Biochemist: The target is the flagellar biosynthesis protein FlgN from Betaproteobacteria: MILSAPLDDLLHQAISSMQTLLGLLKEEQSYLISNQLDSLLVLTIDKQTAAFEAEQAGLALSQFFAEQGINPQSDIDAWFTEQQPKALVQWHLLLEHTRQAAAFNTSNGKLIETRQQLINTFMQQVLDASQNSPLYAPDGKLTSLPQGQRRDLA

The starting minibinder is: EESLMEKLEKELEELMKSNNGYSFIGYVKLMALMFYPRKKMLKELAKEEEEIEELEEEEEEEEEEEE

Predicted complex (target, then binder):
Amino acid sequence: MILSAPLDDLLHQAISSMQTLLGLLKEEQSYLISNQLDSLLVLTIDKQTAAFEAEQAGLALSQFFAEQGINPQSDIDAWFTEQQPKALVQWHLLLEHTRQAAAFNTSNGKLIETRQQLINTFMQQVLDASQNSPLYAPDGKLTSLPQGQRRDLA
Amino acid sequence: EESLMEKLEKELEELMKSNNGYSFIGYVKLMALMFYPRKKMLKELAKEEEEIEELEEEEEEEEEEEE
């Protein structure tokens, strides 16, 4: 008889894989805040591996649910409450880790966008200074442009 | 005409409002789709920060020469 692994094993694997992914996302946030970009680039491989393992755990759990007659329209909380109450705590822990991982993932994306905007703003200021008039001297005169020729602008 | 990343972030946010067990797989898939584009963004940021350091060094050298 070929059956899905026991529910406890499936939940343990899903929780463990999500704990790993969540930990990596927390590490990513720490590196973003401390501007450790080389460490961030290394993390991408680990995150992809953890996401693959979490996806595999999710597929196995989804297969178990399908064997129980549970589909995407079902109330899975009610099913655990009625049919597997001892595993309800594990189910909620998995959901909590998943929500936290999604929240960290979103926050990390915003941190990257914010840094990109700061760099773009700085680069625009540098380009403006180099393409337009240089900063005026303290007495308010233009230090590097011919003054008389500016008066002839068409 | 906002990007694939913005669309993925909106899809993830909508999925987070769901209290459905099948959303677990959806969360993981949406997050994983964001990882590689973010690596590319981080590589570009690293290059831009190096460029900024070079520009700041050039400005310091120009100030010293003008004095």

Where do they meet?

Structural biologist: Mainly along the binder's second helix, which runs across FlgN's helices from M18 and L94, past N105 and I112, to M123. The preceding binder loop lies by target P72. Every structure here is a model, so every binding effect is a prediction.

Biochemist: What does L12->F/R38->G/E56->D do to the binder?

Structural biologist: Predicted affinity is far lower, with no reliable pose. Binder L12 lay against target A102, E56 grazed F122, and R38 hydrogen-bonded to N105 and leaned on I112. Glycine removes that side chain and can destabilize helices, but the three effects are inseparable.

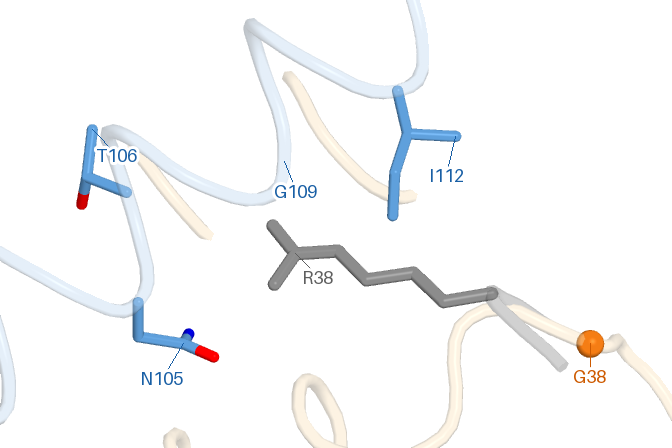
R38->G near target N105 and I112, with the old side chain gray, the new orange and target residues blue. These views use one predicted model apiece and draw its polar contacts as dashes; the description keeps to bonds found in a majority of the models.

Biochemist: And R38->T alone?

Structural biologist: The predicted effect is negative, and the pose is uncertain. Short, branched threonine probably cannot reach across target N105 and I112.

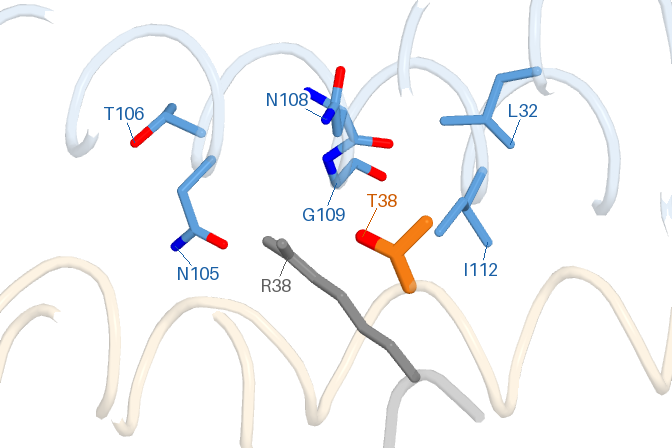
R38->T overlaid on the earlier pose, near target N105 and I112.

Biochemist: What about M34->V/R38->W/K43->R?

Structural biologist: That is expected to be a much weaker binder, with no dependable placement. Binder M34 skimmed target N105, and K43 touched L41. A rigid tryptophan may fit poorly where arginine could bend, though it isn't tested alone.

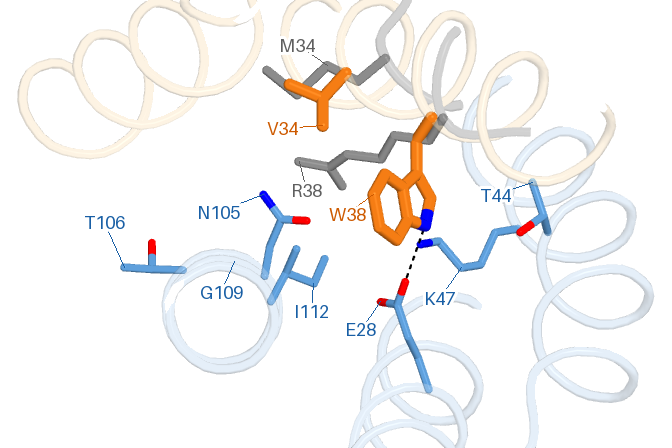
R38->W and M34->V near target K47, N105 and I112.

Biochemist: How does L12->F/F24->V/E49->I fare?

Structural biologist: Predicted affinity falls sharply, and docking is unresolved. Binder F24 nestled among target M18, G58, L94 and T98, a space valine may underfill. Isoleucine also cannot keep binder E49's salt bridge to target R115, and position 12 gains bulk.

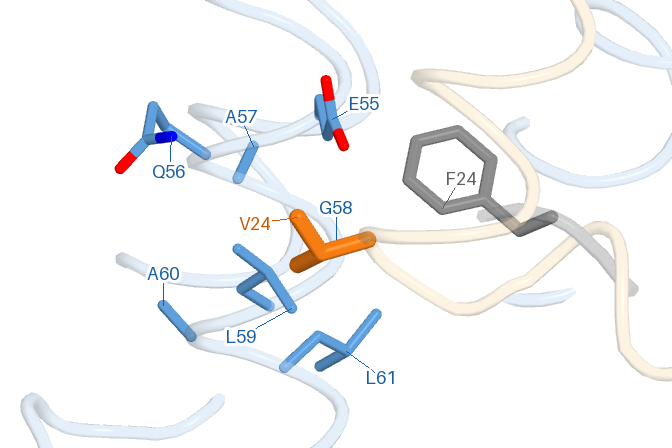
F24->V overlaid on the earlier pose, near target G58 and L59.

Biochemist: And L45->Y/A46->V/E48->R?

Structural biologist: The predicted effect is neutral. Binder Y45 trades target Q116 for L37 and a hydrogen bond to N35, V46 meets L37 and L41, and R48 keeps I119. Binder L12 leaves target A102, so gains and losses may cancel.

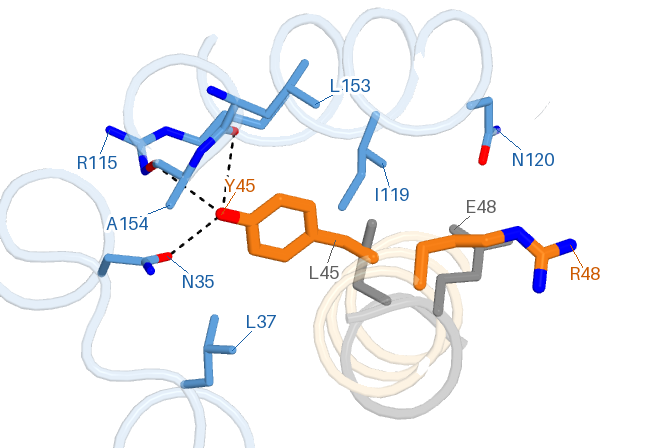
L45->Y and E48->R near target N35, L37 and I119.

Biochemist: What happens with Y27->N/V28->I/I52->L?

Structural biologist: A weaker binder is expected. Binder position 27 keeps target T98 but loses R99, 28 exchanges A51 for M18, and 52 loses I119. Removing the aromatic ring may reduce burial, but no replacement is isolated.

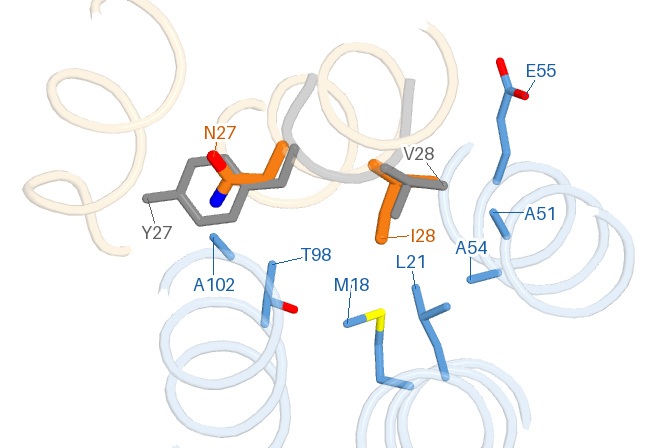
V28->I and Y27->N near target M18, A54 and T98.

Biochemist: Take N19->Y/I25->S/F35->Q.

Structural biologist: The predicted effect is strongly negative, leaving no trustworthy pose. Binder N19 hydrogen-bonded to target R99, I25 covered G58 and L59, and F35 rested on L21, K47 and Q48. Making two hydrophobic contact residues polar plausibly contributes.

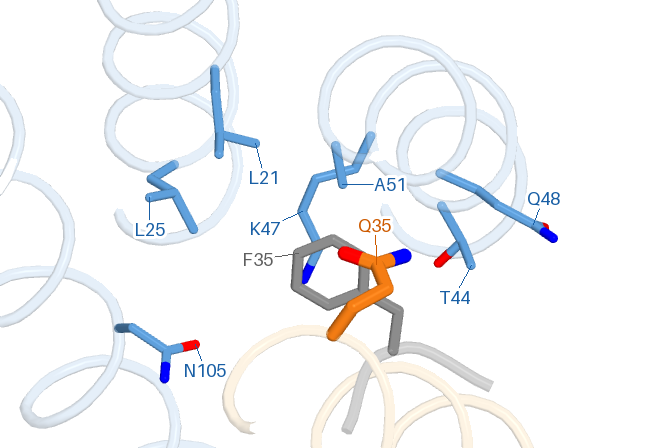
F35->Q near target L21, K47 and Q48.

Biochemist: What about F24->N by itself?

Structural biologist: Predicted affinity is much lower, and the binder finds no convincing position. A small amide likely cannot replace the ring between target M18 and L94, where it would have few hydrogen-bond partners.

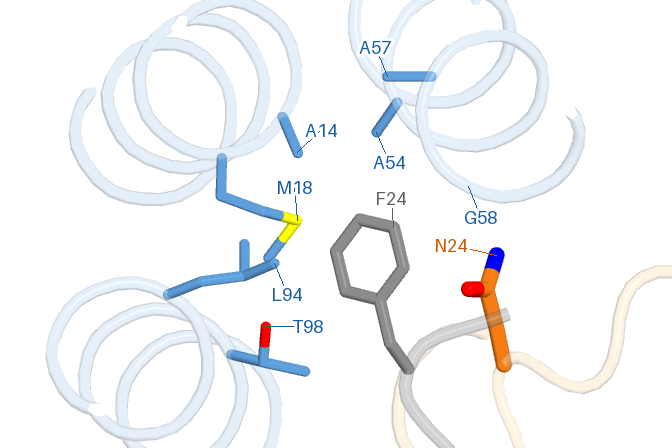
F24->N overlaid on the earlier pose, near target M18, G58 and L94.

Biochemist: And Y22->W/V28->I/E48->A?

Structural biologist: Predicted affinity is essentially unchanged. Binder W22 reaches target I76 and shifts its backbone hydrogen bond from I70 to N71, while binder N20 loses its bond to P72. Binder I28 adds target M18, and A48 still touches I119. The starting design remains the current lead.

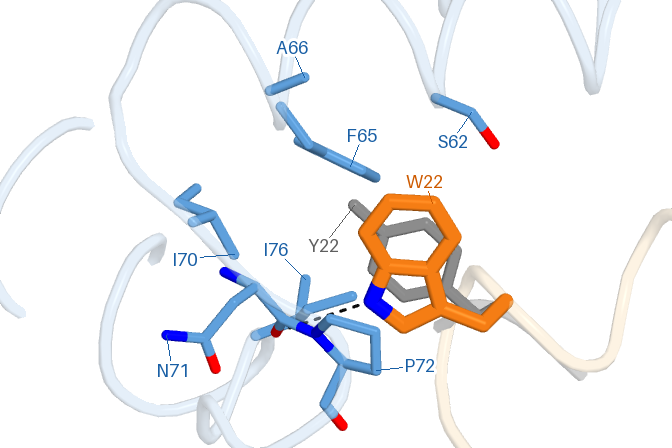
Y22->W near target N71, P72 and I76.

Biochemist: What does A46->K do?

Structural biologist: The predicted effect is positive. Alanine only brushed target L37, whereas lysine lies against it and forms a salt bridge with target D38. That pairing probably explains the gain, despite binder N20 losing its hydrogen bond. This becomes the current lead.

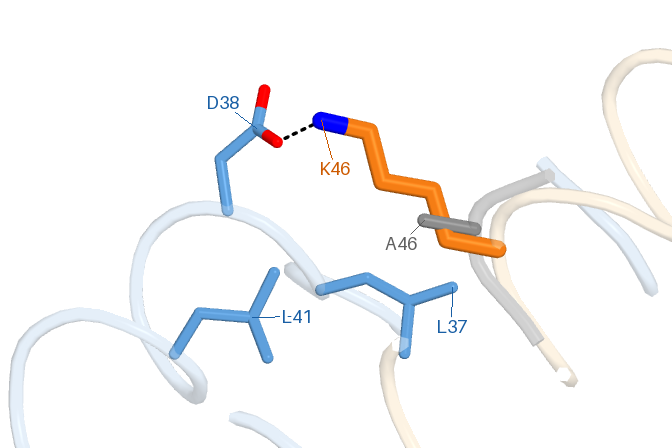
A46->K near target L37, D38 and L41.

Biochemist: On that background, G21->P/K29->R/R38->M?

Structural biologist: It is expected to be a stronger binder. Where glycine made little contact, binder P21 fits against target F65, I70, P72 and I76, possibly stiffening the loop too. Binder R29 adds a salt bridge to target E55. Binder M38 gives up the N105 hydrogen bonds but lies along target N108, G109 and I112, suggesting that flexible length matters more there than charge. Credit cannot be divided, and all three enter the current lead.

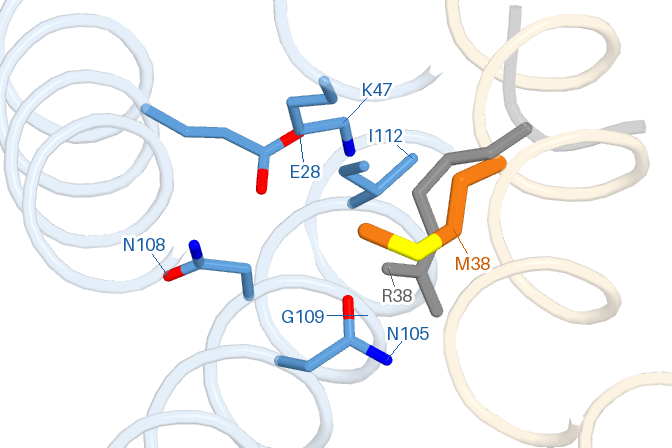
R38->M near target N108, G109 and I112.

Biochemist: How about N20->Y/Y22->W/L45->F?

Structural biologist: Predicted affinity drops steeply, with no credible pose. Binder N20 touched target P72, Y22 hydrogen-bonded to the backbone of A66 and I70, and L45 contacted R115, Q116 and I119. Earlier candidates tolerated W22 and a ring at 45, so Y20 or crowding beside P21 may be responsible.

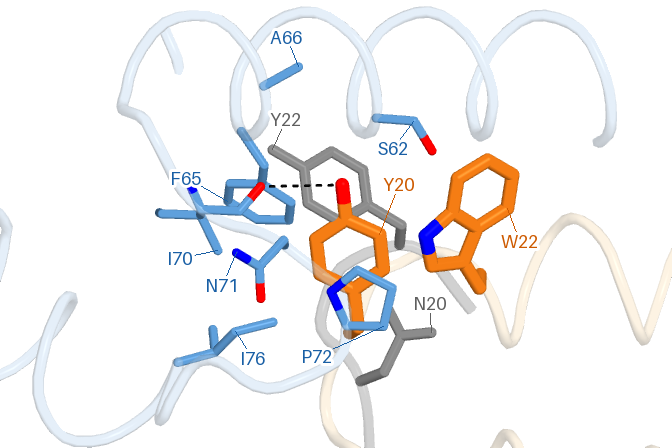
Y22->W and N20->Y near target I70, N71 and P72.

Biochemist: And F24->Y/K46->R/E56->K?

Structural biologist: The predicted effect is negligible. Binder Y24 keeps the ring's contacts and hydrogen-bonds to target A54's backbone. Binder R46 preserves the bridge to target D38, and position 56 has no lasting contact either way. The current lead stays.

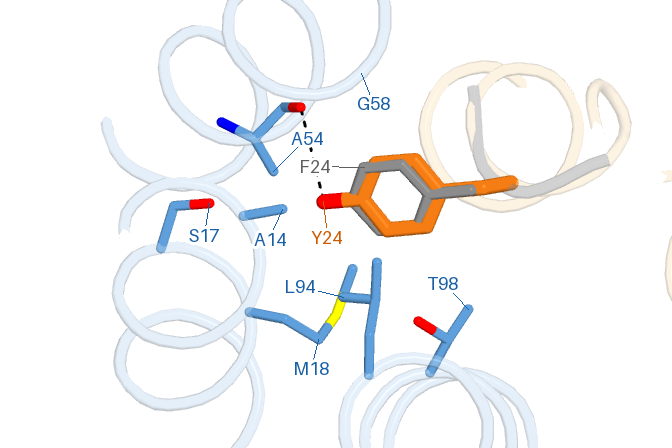
F24->Y near target M18, A54 and L94.

Biochemist: What about E49->N?

Structural biologist: Predicted affinity holds about level. In the current lead's model, binder E49 touches target L37 and I119 without the earlier R115 bridge. Asparagine keeps only L37, so the charge seems dispensable here. It isn't carried forward.

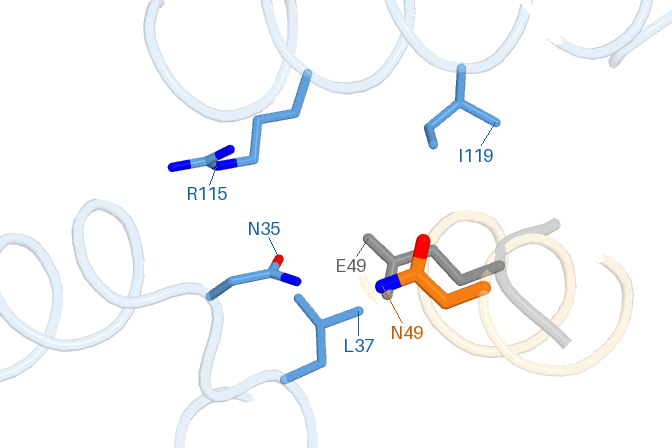
E49->N near target L37, R115 and I119.

Biochemist: Take N19->D/A32->R/L45->I.

Structural biologist: Predicted affinity is higher, and this becomes the current lead. Binder A32 hardly reached target A51, but arginine extends over A51 and F52 and forms a salt bridge with E55. Binder D19 has no persistent contact, and I45 keeps target R115 and Q116 but loses I119. R32 is the likeliest contributor, though it isn't isolated.

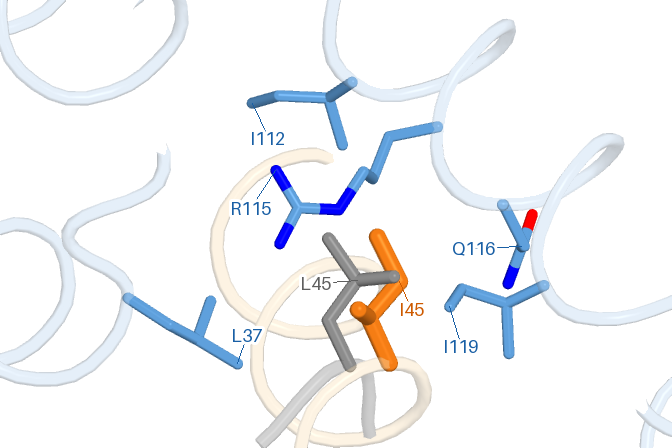
L45->I near target R115, Q116 and I119.

Biochemist: And L12->F/N20->K/I45->V?

Structural biologist: A far weaker binder is expected. Binder F12 still meets target A102, and V45 adds L37 and I119. However, binder K20 leaves target P72, Y22 loses its bond to A66, and L42 loses L37. Loop disruption may contribute, but these contacts hardly explain so large a drop.

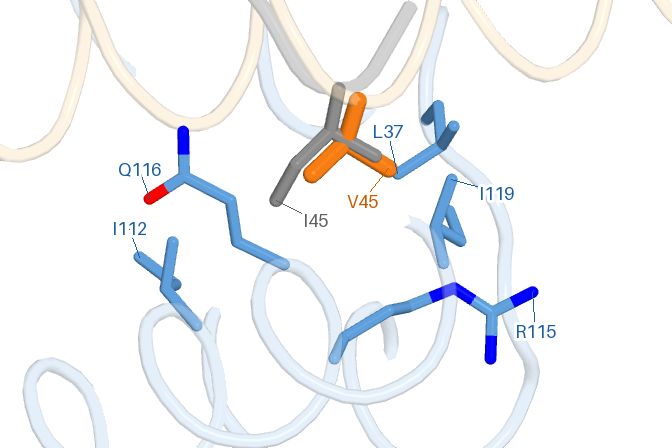
I45->V near target L37, R115 and I119.

Biochemist: What does E58->R do?

Structural biologist: Predicted affinity barely moves. Neither side chain holds a target contact, which probably makes the charge reversal unimportant. The current lead stands.

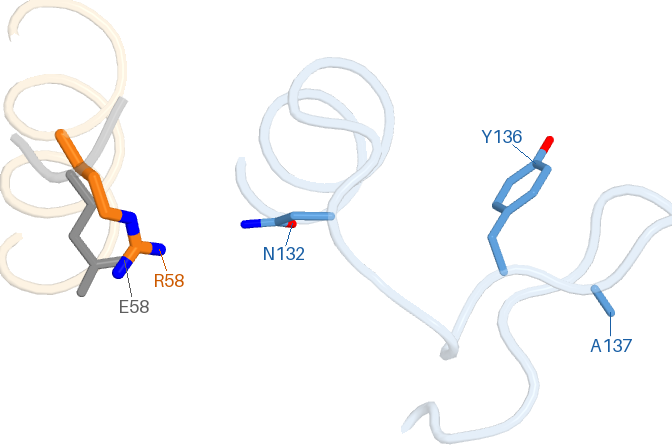
E58->R with target N132, Y136 and A137.

Biochemist: Which design is best overall?

Structural biologist: The one carrying N19->D/G21->P/K29->R/A32->R/R38->M/L45->I/A46->K. Its predicted affinity is far higher than the start's, and its interface is confidently modeled.

Its sequence is: EESLMEKLEKELEELMKSDNPYSFIGYVRLMRLMFYPMKKMLKEIKKEEEEIEELEEEEEEEEEEEE

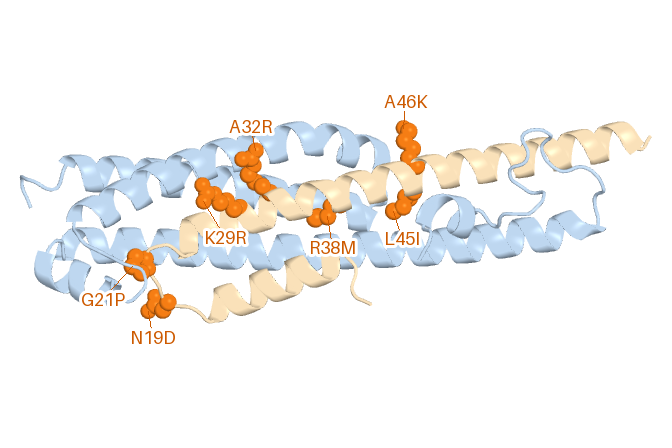
The final complex, with the target pale blue, the binder pale orange and side chains that differ from the start as orange spheres.

Biochemist: So what does this target want?

Structural biologist: The predictions favor an aromatic ring at binder 24, between target M18 and L94, and a long, flexible side chain at 38, beside target I112. They favor positive charge at binder 46, facing target D38, and, on evidence from combined replacements, arginines at 29 and 32, facing target E55. Binder P21 and Y22 cover the target's P72 loop, while binder I25, Y27, F35, L42, I45 and I52 supply largely hydrophobic packing along the helix. Binder 48 and 58 appear permissive.

The models argue most directly against asparagine at 24 and threonine at 38. Phenylalanine at 12, replacing N20, and small or polar substitutes at 25, 27 and 35 also look risky, although each appears only alongside other replacements.